# Redesigning an antibody against a Mesonia DUF7793 protein

The surface covered by this antibody's variable domains consisted of a loop, a short helix and a neighbouring strand, with polar groups scattered among hydrophobic side chains. It belonged to a DUF7793 domain-containing protein from Mesonia, of which the sequence below may be a single domain.

Target: MINYIRTDYAEIYLENGILFFNYFNIPNFDLKAAKKIVDDRISLQKEKAYPILCDMSAINYPDIEARKYLAFEGSLLIKAVAYIVAMDIPNHLLDFFIEVNPPRVPTKIFYQREKAIEYLQHYK

Starting antibody: VH: EVQLQQSGAELVRPGALVKLSCKASGFTIIDYQMHWVKQRPEQGLEWIGRIITSLEFEIYDPKFQGKASITADTSSNTAYLQLSSLTSEDTAVYYCARSYGPFGSSGMAYWGQGTSVTVSS VL: DIQMTQSPASLSVSVGETVTITCRASENINGYLAWYQQKQGKSPQLLVYAASNLVDGVPSRFSGSGSGTQYSLKINSLQSEDFGNYYCQHSYSINQYTFGGGTKLEIK

Here is the predicted structure of the unmutated complex.
């Protein structure tokens, strides 16, 4: 299972040419957590870029230093991103998406996982 | 100077479809969120939905799901509201509005002049 | 759904008086509240966002406060141009930007 990482912060795995990234509830989402999350993803990717399916439904709002870090370092080795959100999430979580989503890569937001996977097929 | 210029008044029959426009000047709509708001005299203000233009992501109040369709054309710097299957309940003034900053929590800072839609049988 | 209860529905006051308009949310909205002014025959205008942030160009006699489920707009030393309608609005949920019922502020 070299293609799978699970920590207190997230579950990250490769399946069928797509990187799956599931955030957990992170009570104190600080710079240390952000660095660990990015390092784990990059380590699993082994210098290869992937389309990423990112489930944000459980995430807490990161502090400002974590958000700055994710906005820059968090975009490395990404071909495209599909975010999964719940219909009724708090607006500050959507503001976080806007803040950390660099315009350099194709990005879409979905309510349904199957639609997100379908979108990402174009970027394998 | 930030301005939102809305299309002219509409008089339409029940069951019809109408498409309202909101042309922006003084800013680029791709950098902001564009909202639509309905106002009937006795009902106050009702939020219809918004588009996050940079993400091409539309969000609607559940009451307007299936009724309203919000789009944007960045090349013409214009947002649109389409209302389908019109009834007398759709008779109102419709405003477009731009967010204060790029985020949804910042409120709706700049408003168009409103477009009156009258649905008469 | 988060419901917004705005009070009072109307006020009749004189120039120079101080007024407070309140807005109650049915659930905690964590300061995600805006205040708007709408003068007769005009579009709404944003006064306050995020409960207490005054929009540039809005006179300092306006102030917003509150947290949780309870919010207020205070207008010190009313001017003749302040009469009209006032609305609160939450923006806590991505798909519900619910307005309060409004407050009509009239000259006594």
């Amino acid at each position: 299972m070299i293609n799978y990482i699970r920590t207190d912060y997230a579950e990250i795995y490769l399946e069928n040419g797509i990187l799956f990234f599931n955030y957990f509830n992170i009570p104190n989402f600080d710079l240390k957590a952000a660095k660990k999350i990015v390092d784990d993803r990059i380590s699993l990717q082994k210098e290869k870029a992937y389309p990423i399916l990112c489930d944000m439904s459980a995430i807490n709002y990161p502090d400002i230093e974590a958000r700055k870090y994710l906005a820059f370092e968090g975009s490395l080795l990404i071909k495209a991103v599909a975010y999964i959100v719940a219909m009724d999430i708090p607006n500050h979580l959507l503001d976080f998406f806007i803040e950390v989503n660099p315009p350099r890569v194709p990005t879409k937001i979905f309510y349904q996982r199957e639609k997100a996977i379908e979108y990402l097929q174009h970027y394998k | 100077e930030v301005q939102l210029q809305q299309s002219g008044a509409e008089l339409v029959r029940p069951g019809a479809l109408v498409k309202l426009s909101c042309k922006a000047s003084g800013f680029t709509i791709i950098d902001y969120q564009m909202h639509w708001v309905k106002q009937r005299p006795e009902q106050g203000l009702e939020w219809i939905g918004r588009i996050i233009t940079s993400l091409e992501f539309e969000i609607y109040d559940p009451k307007f799901q299936g009724k309203a369709s919000i789009t944007a054309d960045t090349s013409s710097n214009t947002a649109y509201l389409q209302l389908s299957s019109l009834t007398s309940e759709d008779t109102a003034v419709y405003y477009c509005a731009r967010s204060y900053g790029p985020f949804g929590s910042s409120g709706m800072a700049y408003w168009g002049q409103g477009t009156s839609v009258t649905v008469s049988s | 759904d988060i419901q917004m209860t705005q009070s009072p529905a109307s006020l009749s006051v004189s120039v120079g008086e101080t007024v407070t308009i309140t807005c109650r949310a049915s659930e905690n909205i964590n300061g995600y509240l805006a205040w708007y002014q709408q003068k007769q025959g005009k579009s709404p205008q944003l006064l306050v966002y995020a409960a207490s942030n005054l929009v540039d160009g809005v006179p300092s006699r306006f102030s917003g406060s509150g947290s949780g489920t309870q919010y207020s707009l205070k207008i010190n030393s009313l001017q003749s141009e302040d009469f009209g309608n006032y609305y609160c609005q939450h923006s806590y949920s991505i798909n519900q930007y619910t307005f309060g019922g409004g407050t009509k502020l009239e000259i006594k």

Heavy-chain residues carry the prefix H:, light-chain residues L:, and target residues none, with numbering sequential along each chain. All the structures and binding outcomes here were computed, and none was measured. In each round, a script applied changes to the parent, the best design so far, and the variant was compared with it.

Round 1. H:Ile52Leu/L:Ile94Thr replaced two isoleucines. The first had rested against Leu94 and Ile98, the second against Met87, Ile89, Asn91 and Leu94. The variant underperformed in silico. H:Leu52 lost Ile98, while L:Thr94 added hydrogen bonds to the target's backbone but stopped packing against Met87. The new bonds may not have repaid the lost hydrophobic contact.

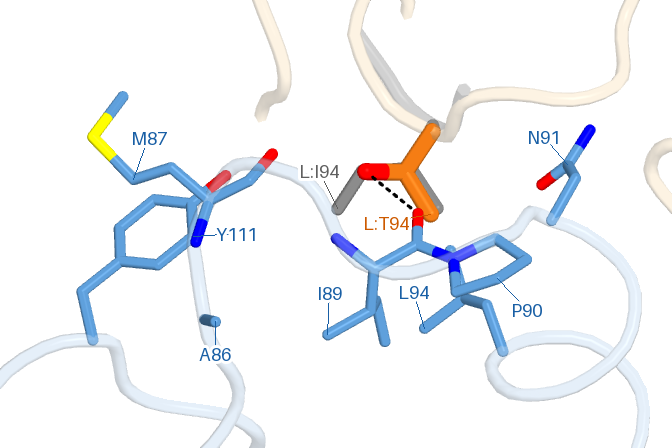
L:Ile94Thr beside Met87, Ile89, Asn91 and Leu94, with the old side chain gray, the new one orange and target residues blue. In every panel, a dashed line is a polar contact in that particular model; the discussion ignores those that don't recur across predictions.

Round 2. H:Ile52Val/H:Ser105His shortened the same heavy-chain isoleucine and replaced a serine that hydrogen-bonded to Asp95. Together they were predicted to impair binding severely. No reliable pose emerged, so crowding by the larger histidine is only a guess.

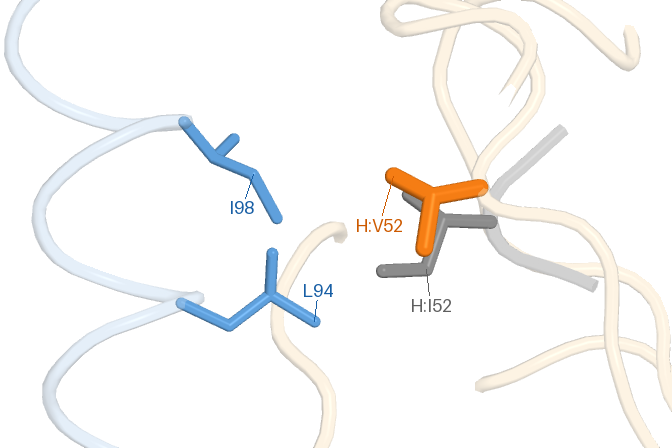
H:Ile52Val with Leu94 and Ile98.

Round 3. H:Leu55Tyr/H:Gly104Phe/L:Ser93His introduced three rings. The leucine had lain against Ile109, the glycine's backbone had bonded to Asp95, and the serine had only grazed the loop and Asn91. This variant outperformed the parent in silico and took its place. H:Tyr55 spanned Ile98, Thr107 and Ile109 and hydrogen-bonded to Asn101, L:His93 made a backbone bond to Asn91, and H:Phe104 merely brushed Asp95. A ring bridging helix and strand plausibly helped, though no change was tested alone.

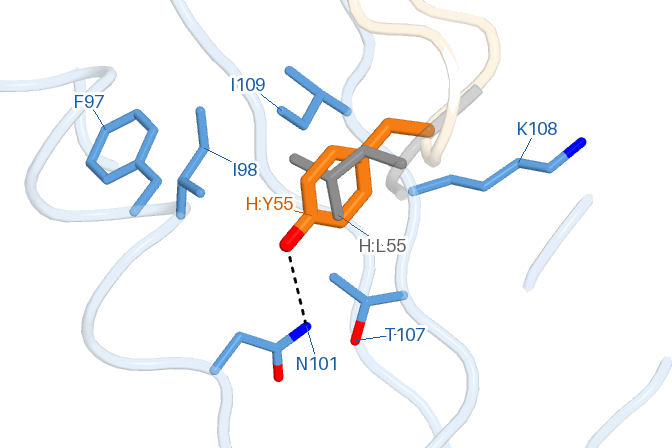
H:Leu55Tyr among Ile98, Asn101, Thr107 and Ile109.

Round 4. H:Tyr55Leu/H:Phe57His/H:Ser105Thr reverted that tyrosine, replaced a phenylalanine lying on Val85, Ile109 and Tyr111, and branched a serine bonded to Asn91 and Asp95. Predicted binding was badly impaired, and the complex could not be modelled with confidence. Reduced hydrophobic cover over the strand may have contributed.

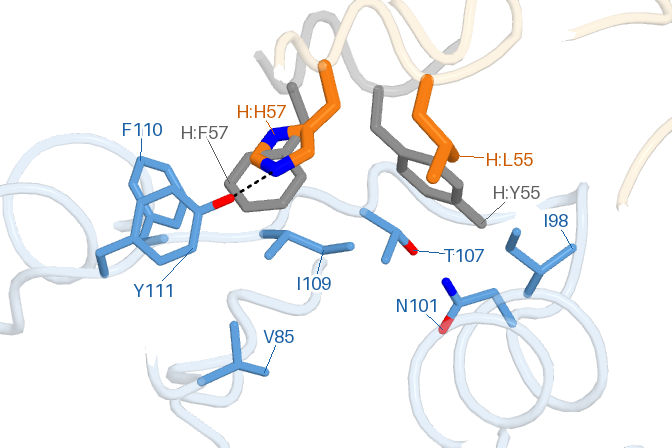
H:Tyr55Leu and H:Phe57His with Val85, Ile98, Ile109 and Tyr111.

Round 5. H:Arg50Tyr/H:Tyr55Glu/L:Asn95Phe altered the bridging tyrosine and two hydrogen-bonding residues, the arginine at Asn91 and the asparagine at the backbone of Met87. The trio underperformed heavily in silico and yielded no dependable pose. Placing a carboxylate among isoleucines could have been costly, as could disturbing either bond.

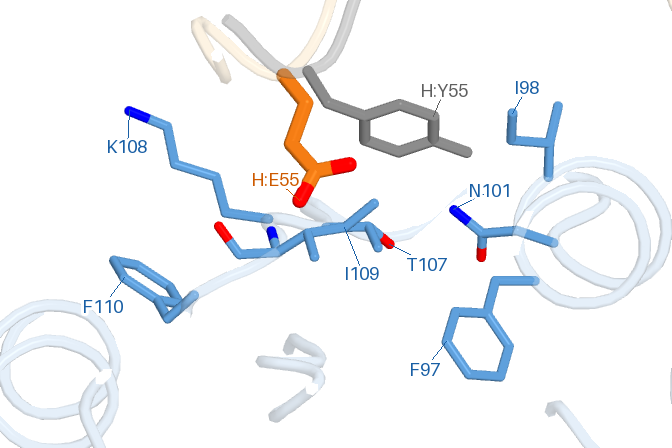
H:Tyr55Glu near Ile98, Thr107 and Ile109, with the variant laid onto the parent's pose.

Round 6. H:Tyr55Trp/L:Ser91Glu enlarged the ring between helix and strand and put a charge on a residue whose backbone bonded to Asn91. The pair was predicted to impair binding. L:Glu91 kept that bond, but L:His93 lost its own. The tryptophan reached Phe97 while giving up Thr107 and Asn101, suggesting that ring shape and the hydroxyl mattered more than size.

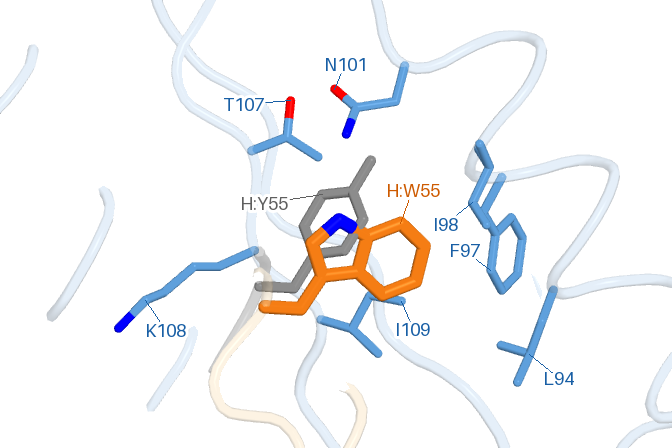
H:Tyr55Trp among Phe97, Ile98 and Ile109.

Round 7. H:Ile52Asp/L:His93Asn changed an isoleucine now resting on Leu94 and the histidine whose backbone bonded to Asn91. In silico, the result underperformed by a wide margin, with no trustworthy pose. Burying a charge beside Leu94 is a plausible cause, since it would strip water from the aspartate.

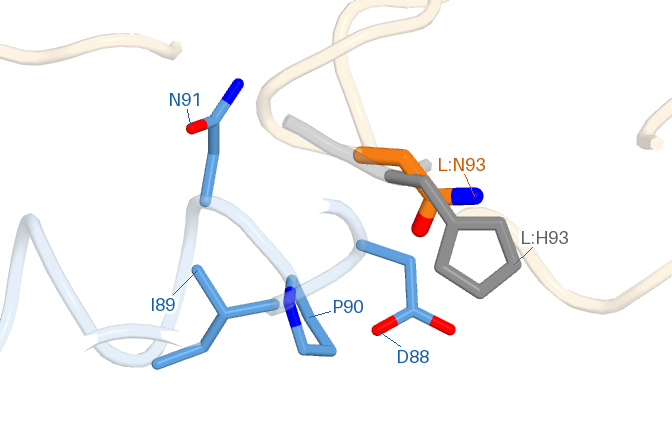
L:His93Asn near Asp88, Ile89, Pro90 and Asn91.

Round 8. H:Phe103Asp/L:Ile29Val/L:Ser91Asn replaced a ring touching Ile98, an isoleucine with no steady target contact, and the serine bonded through its backbone to Asn91. The changes were predicted to improve binding and were carried forward. L:Asn91 preserved the bond, L:Val29 stayed off the interface, and H:Phe104 settled against Asp95. Yet H:Asp103 sat near the like-charged Asp95 and some packing elsewhere disappeared, so the contacts did not explain the gain.

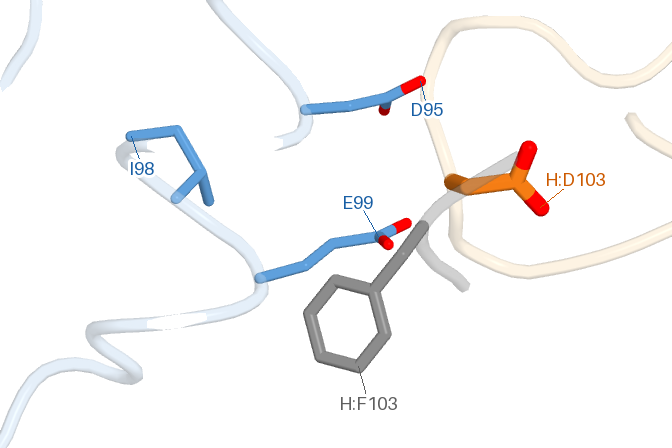
H:Phe103Asp with Asp95, Ile98 and Glu99.

Round 9. H:Ile59Val/L:Asn30Thr/L:Asn95Leu changed residues that skimmed Tyr111 and His92, respectively, plus the asparagine that bonded to the Met87 backbone and touched Asp88. The variant greatly underperformed in silico. The first two positions remained peripheral. L:Leu95 touched Met87 but had no side-chain donor for the bond, the likeliest cause, and L:Ile94 also lost Met87.

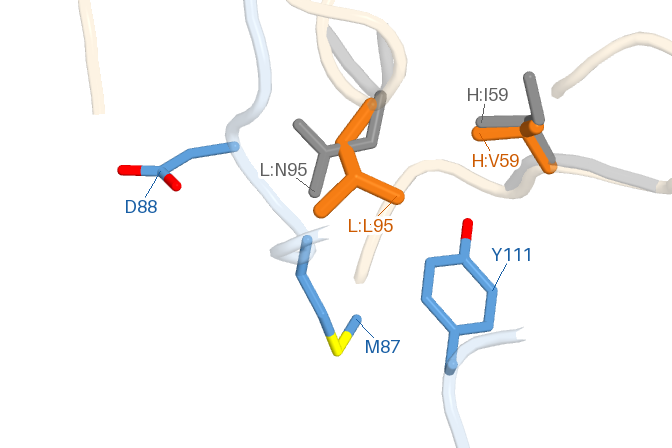
L:Asn95Leu and H:Ile59Val with Met87, Asp88 and Tyr111.

Round 10. H:Phe104Tyr/L:Ile94Phe enlarged a ring by now lying on Leu94, Asp95 and Ile98, and the isoleucine nestled against the loop. A large impairment of binding was predicted. The pose shifted: H:Tyr104 packed only against Asn91, and L:Phe94 lost the backbone pairing with Ile89. These sites may have had little room for extra bulk.

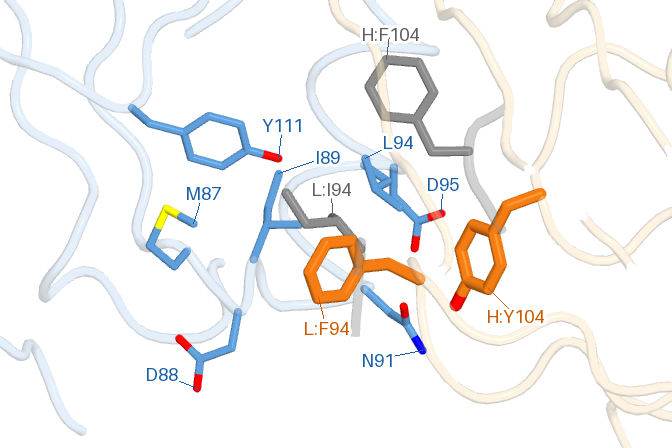
L:Ile94Phe and H:Phe104Tyr around Ile89, Asn91, Leu94 and Asp95.

Round 11. H:Pro102Lys/H:Ser106Glu put charges in place of a proline that grazed Glu99 and a serine with no lasting target contact. This design outperformed the parent in silico and succeeded it. The lysine only skirted Asp95 and Glu99, the glutamate made no steady contact, and H:Tyr55 gained a bond to the Ile98 backbone while other bonds lapsed. Loose attraction to the acidic helix or a reshaped heavy-chain loop might explain the gain, but the contacts left it unclear.

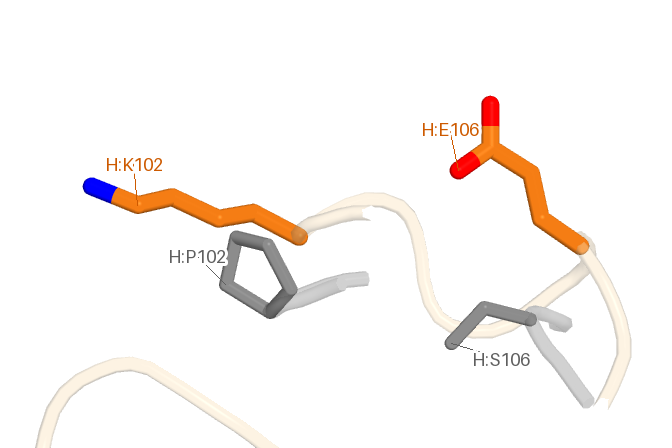
H:Pro102Lys and H:Ser106Glu, with no target residue close enough to be drawn.

Round 12. H:Asp31Lys/H:Met34Leu/H:Ile52Leu changed two residues without steady target contacts and the isoleucine now touching Ile98. Predicted binding was essentially unchanged, and the parent stayed. The first two remained out of contact, while H:Leu52 brushed Ile98 and Ile109. Leucine thus seemed tolerable in this setting.

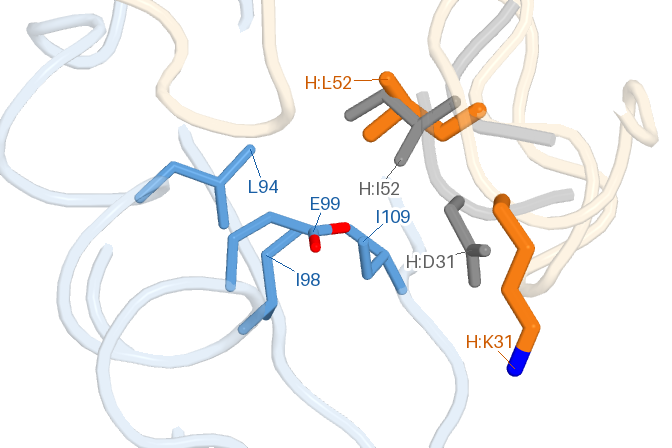
H:Ile52Leu and H:Asp31Lys with Leu94, Ile98, Glu99 and Ile109.

Round 13. H:Tyr55His/H:Ile59Leu/H:Lys102Arg replaced the bridging tyrosine and the residues at the fringes of Tyr111 and the acidic helix. These changes were predicted to impair binding sharply. H:His55 touched Ile98 and Pro103 but lost the strand and the hydrogen bond. H:Leu59 gained Leu94 and Ile109, and H:Arg102 had no steady contact. The smaller ring was probably a poorer bridge.

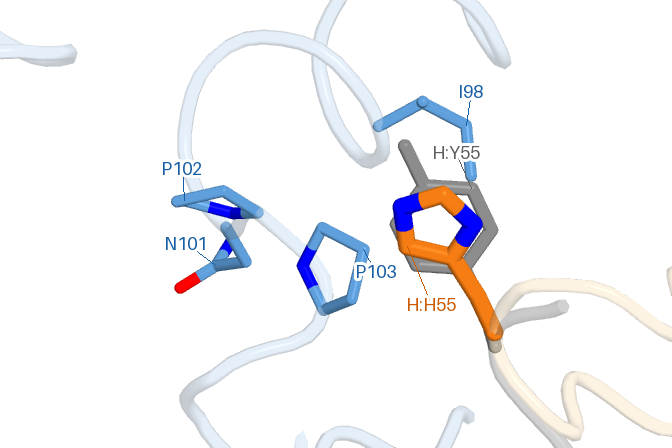
H:Tyr55His near Ile98, Asn101 and Pro103, with the parent laid onto the variant's pose.

Round 14. H:Phe57Ile/H:Phe104Leu made two aromatic residues aliphatic. One had covered Ile109 and Tyr111, and the other had lain along the helix from Asn91 to Glu99. The variant underperformed drastically in silico and could not be placed reliably. At least one site may have needed a broad, flat ring.

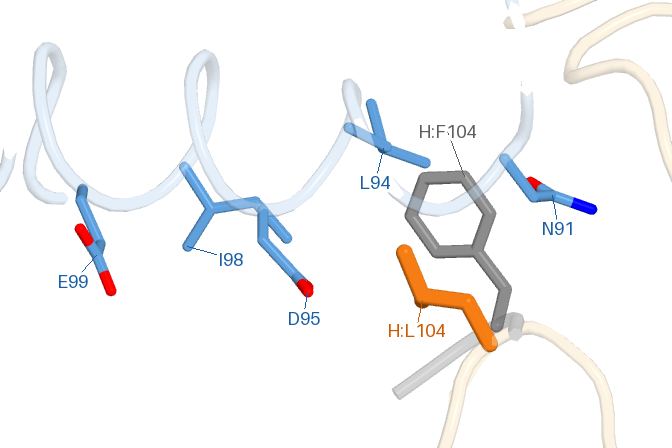
H:Phe104Leu along Asn91, Leu94, Asp95, Ile98 and Glu99.

Round 15. H:Tyr55Asn/L:Tyr92Ser/L:Tyr97Asp removed the bridging tyrosine, another on Pro90 and His92, and a third hydrogen-bonded to Asn91. The set was predicted to impair binding. H:Asn55 bonded to the Thr107 backbone but lost Ile98, L:Ser92 retained only its backbone pairing with Asn91, and L:Asp97 hardly reached Asn91. The small polar replacements apparently could not make up for the lost packing.

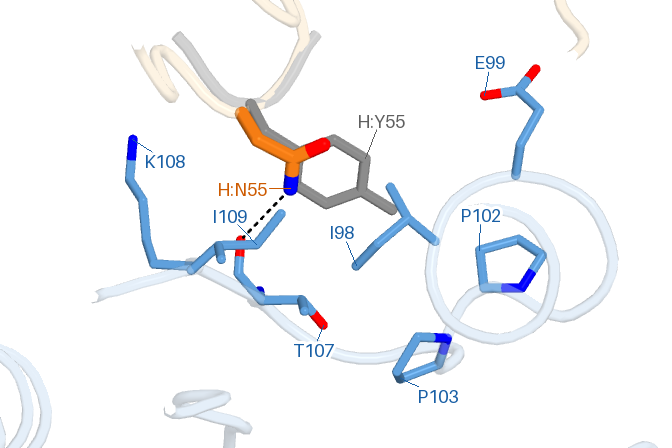
H:Tyr55Asn with Ile98, Thr107 and Ile109.

The best design came from round 11 and combined the changes of rounds 3, 8 and 11. It far outperformed the starting antibody in silico, with a confidently predicted interface.

Final antibody: VH: EVQLQQSGAELVRPGALVKLSCKASGFTIIDYQMHWVKQRPEQGLEWIGRIITSYEFEIYDPKFQGKASITADTSSNTAYLQLSSLTSEDTAVYYCARSYGKDFSEGMAYWGQGTSVTVSS VL: DIQMTQSPASLSVSVGETVTITCRASENVNGYLAWYQQKQGKSPQLLVYAASNLVDGVPSRFSGSGSGTQYSLKINSLQSEDFGNYYCQHNYHINQYTFGGGTKLEIK

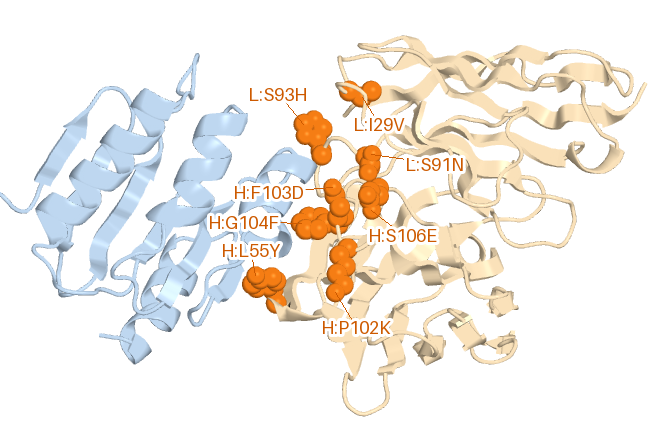
The final complex, with the target pale blue, the antibody pale orange and the side chains that differ from the start as orange spheres.

Because changes always came in groups, the preferences at individual positions are inferences. Over the helix and strand, the predictions favored aromatic cover: H:Tyr55 bridging Ile98, Thr107 and Ile109, H:Phe57 on Ile109 and Tyr111, and H:Phe104 along the helix, with isoleucine or perhaps leucine at H:52. Around Asn91, they favored hydrogen bonds from H:Arg50, L:Tyr97 and the light-chain backbone, with L:Tyr92 covering Pro90 and His92. The loop from Met87 to Ile89 was best served by the hydrophobic L:Ile94 and the hydrogen-bonding L:Asn95.

Charge was accommodated at the rim, at H:102, H:103 and H:106. The predictions argued against charges on the hydrophobic patch, smaller or aliphatic replacements for the key rings, extra bulk at L:94 or H:104, and a nonpolar side chain at L:95.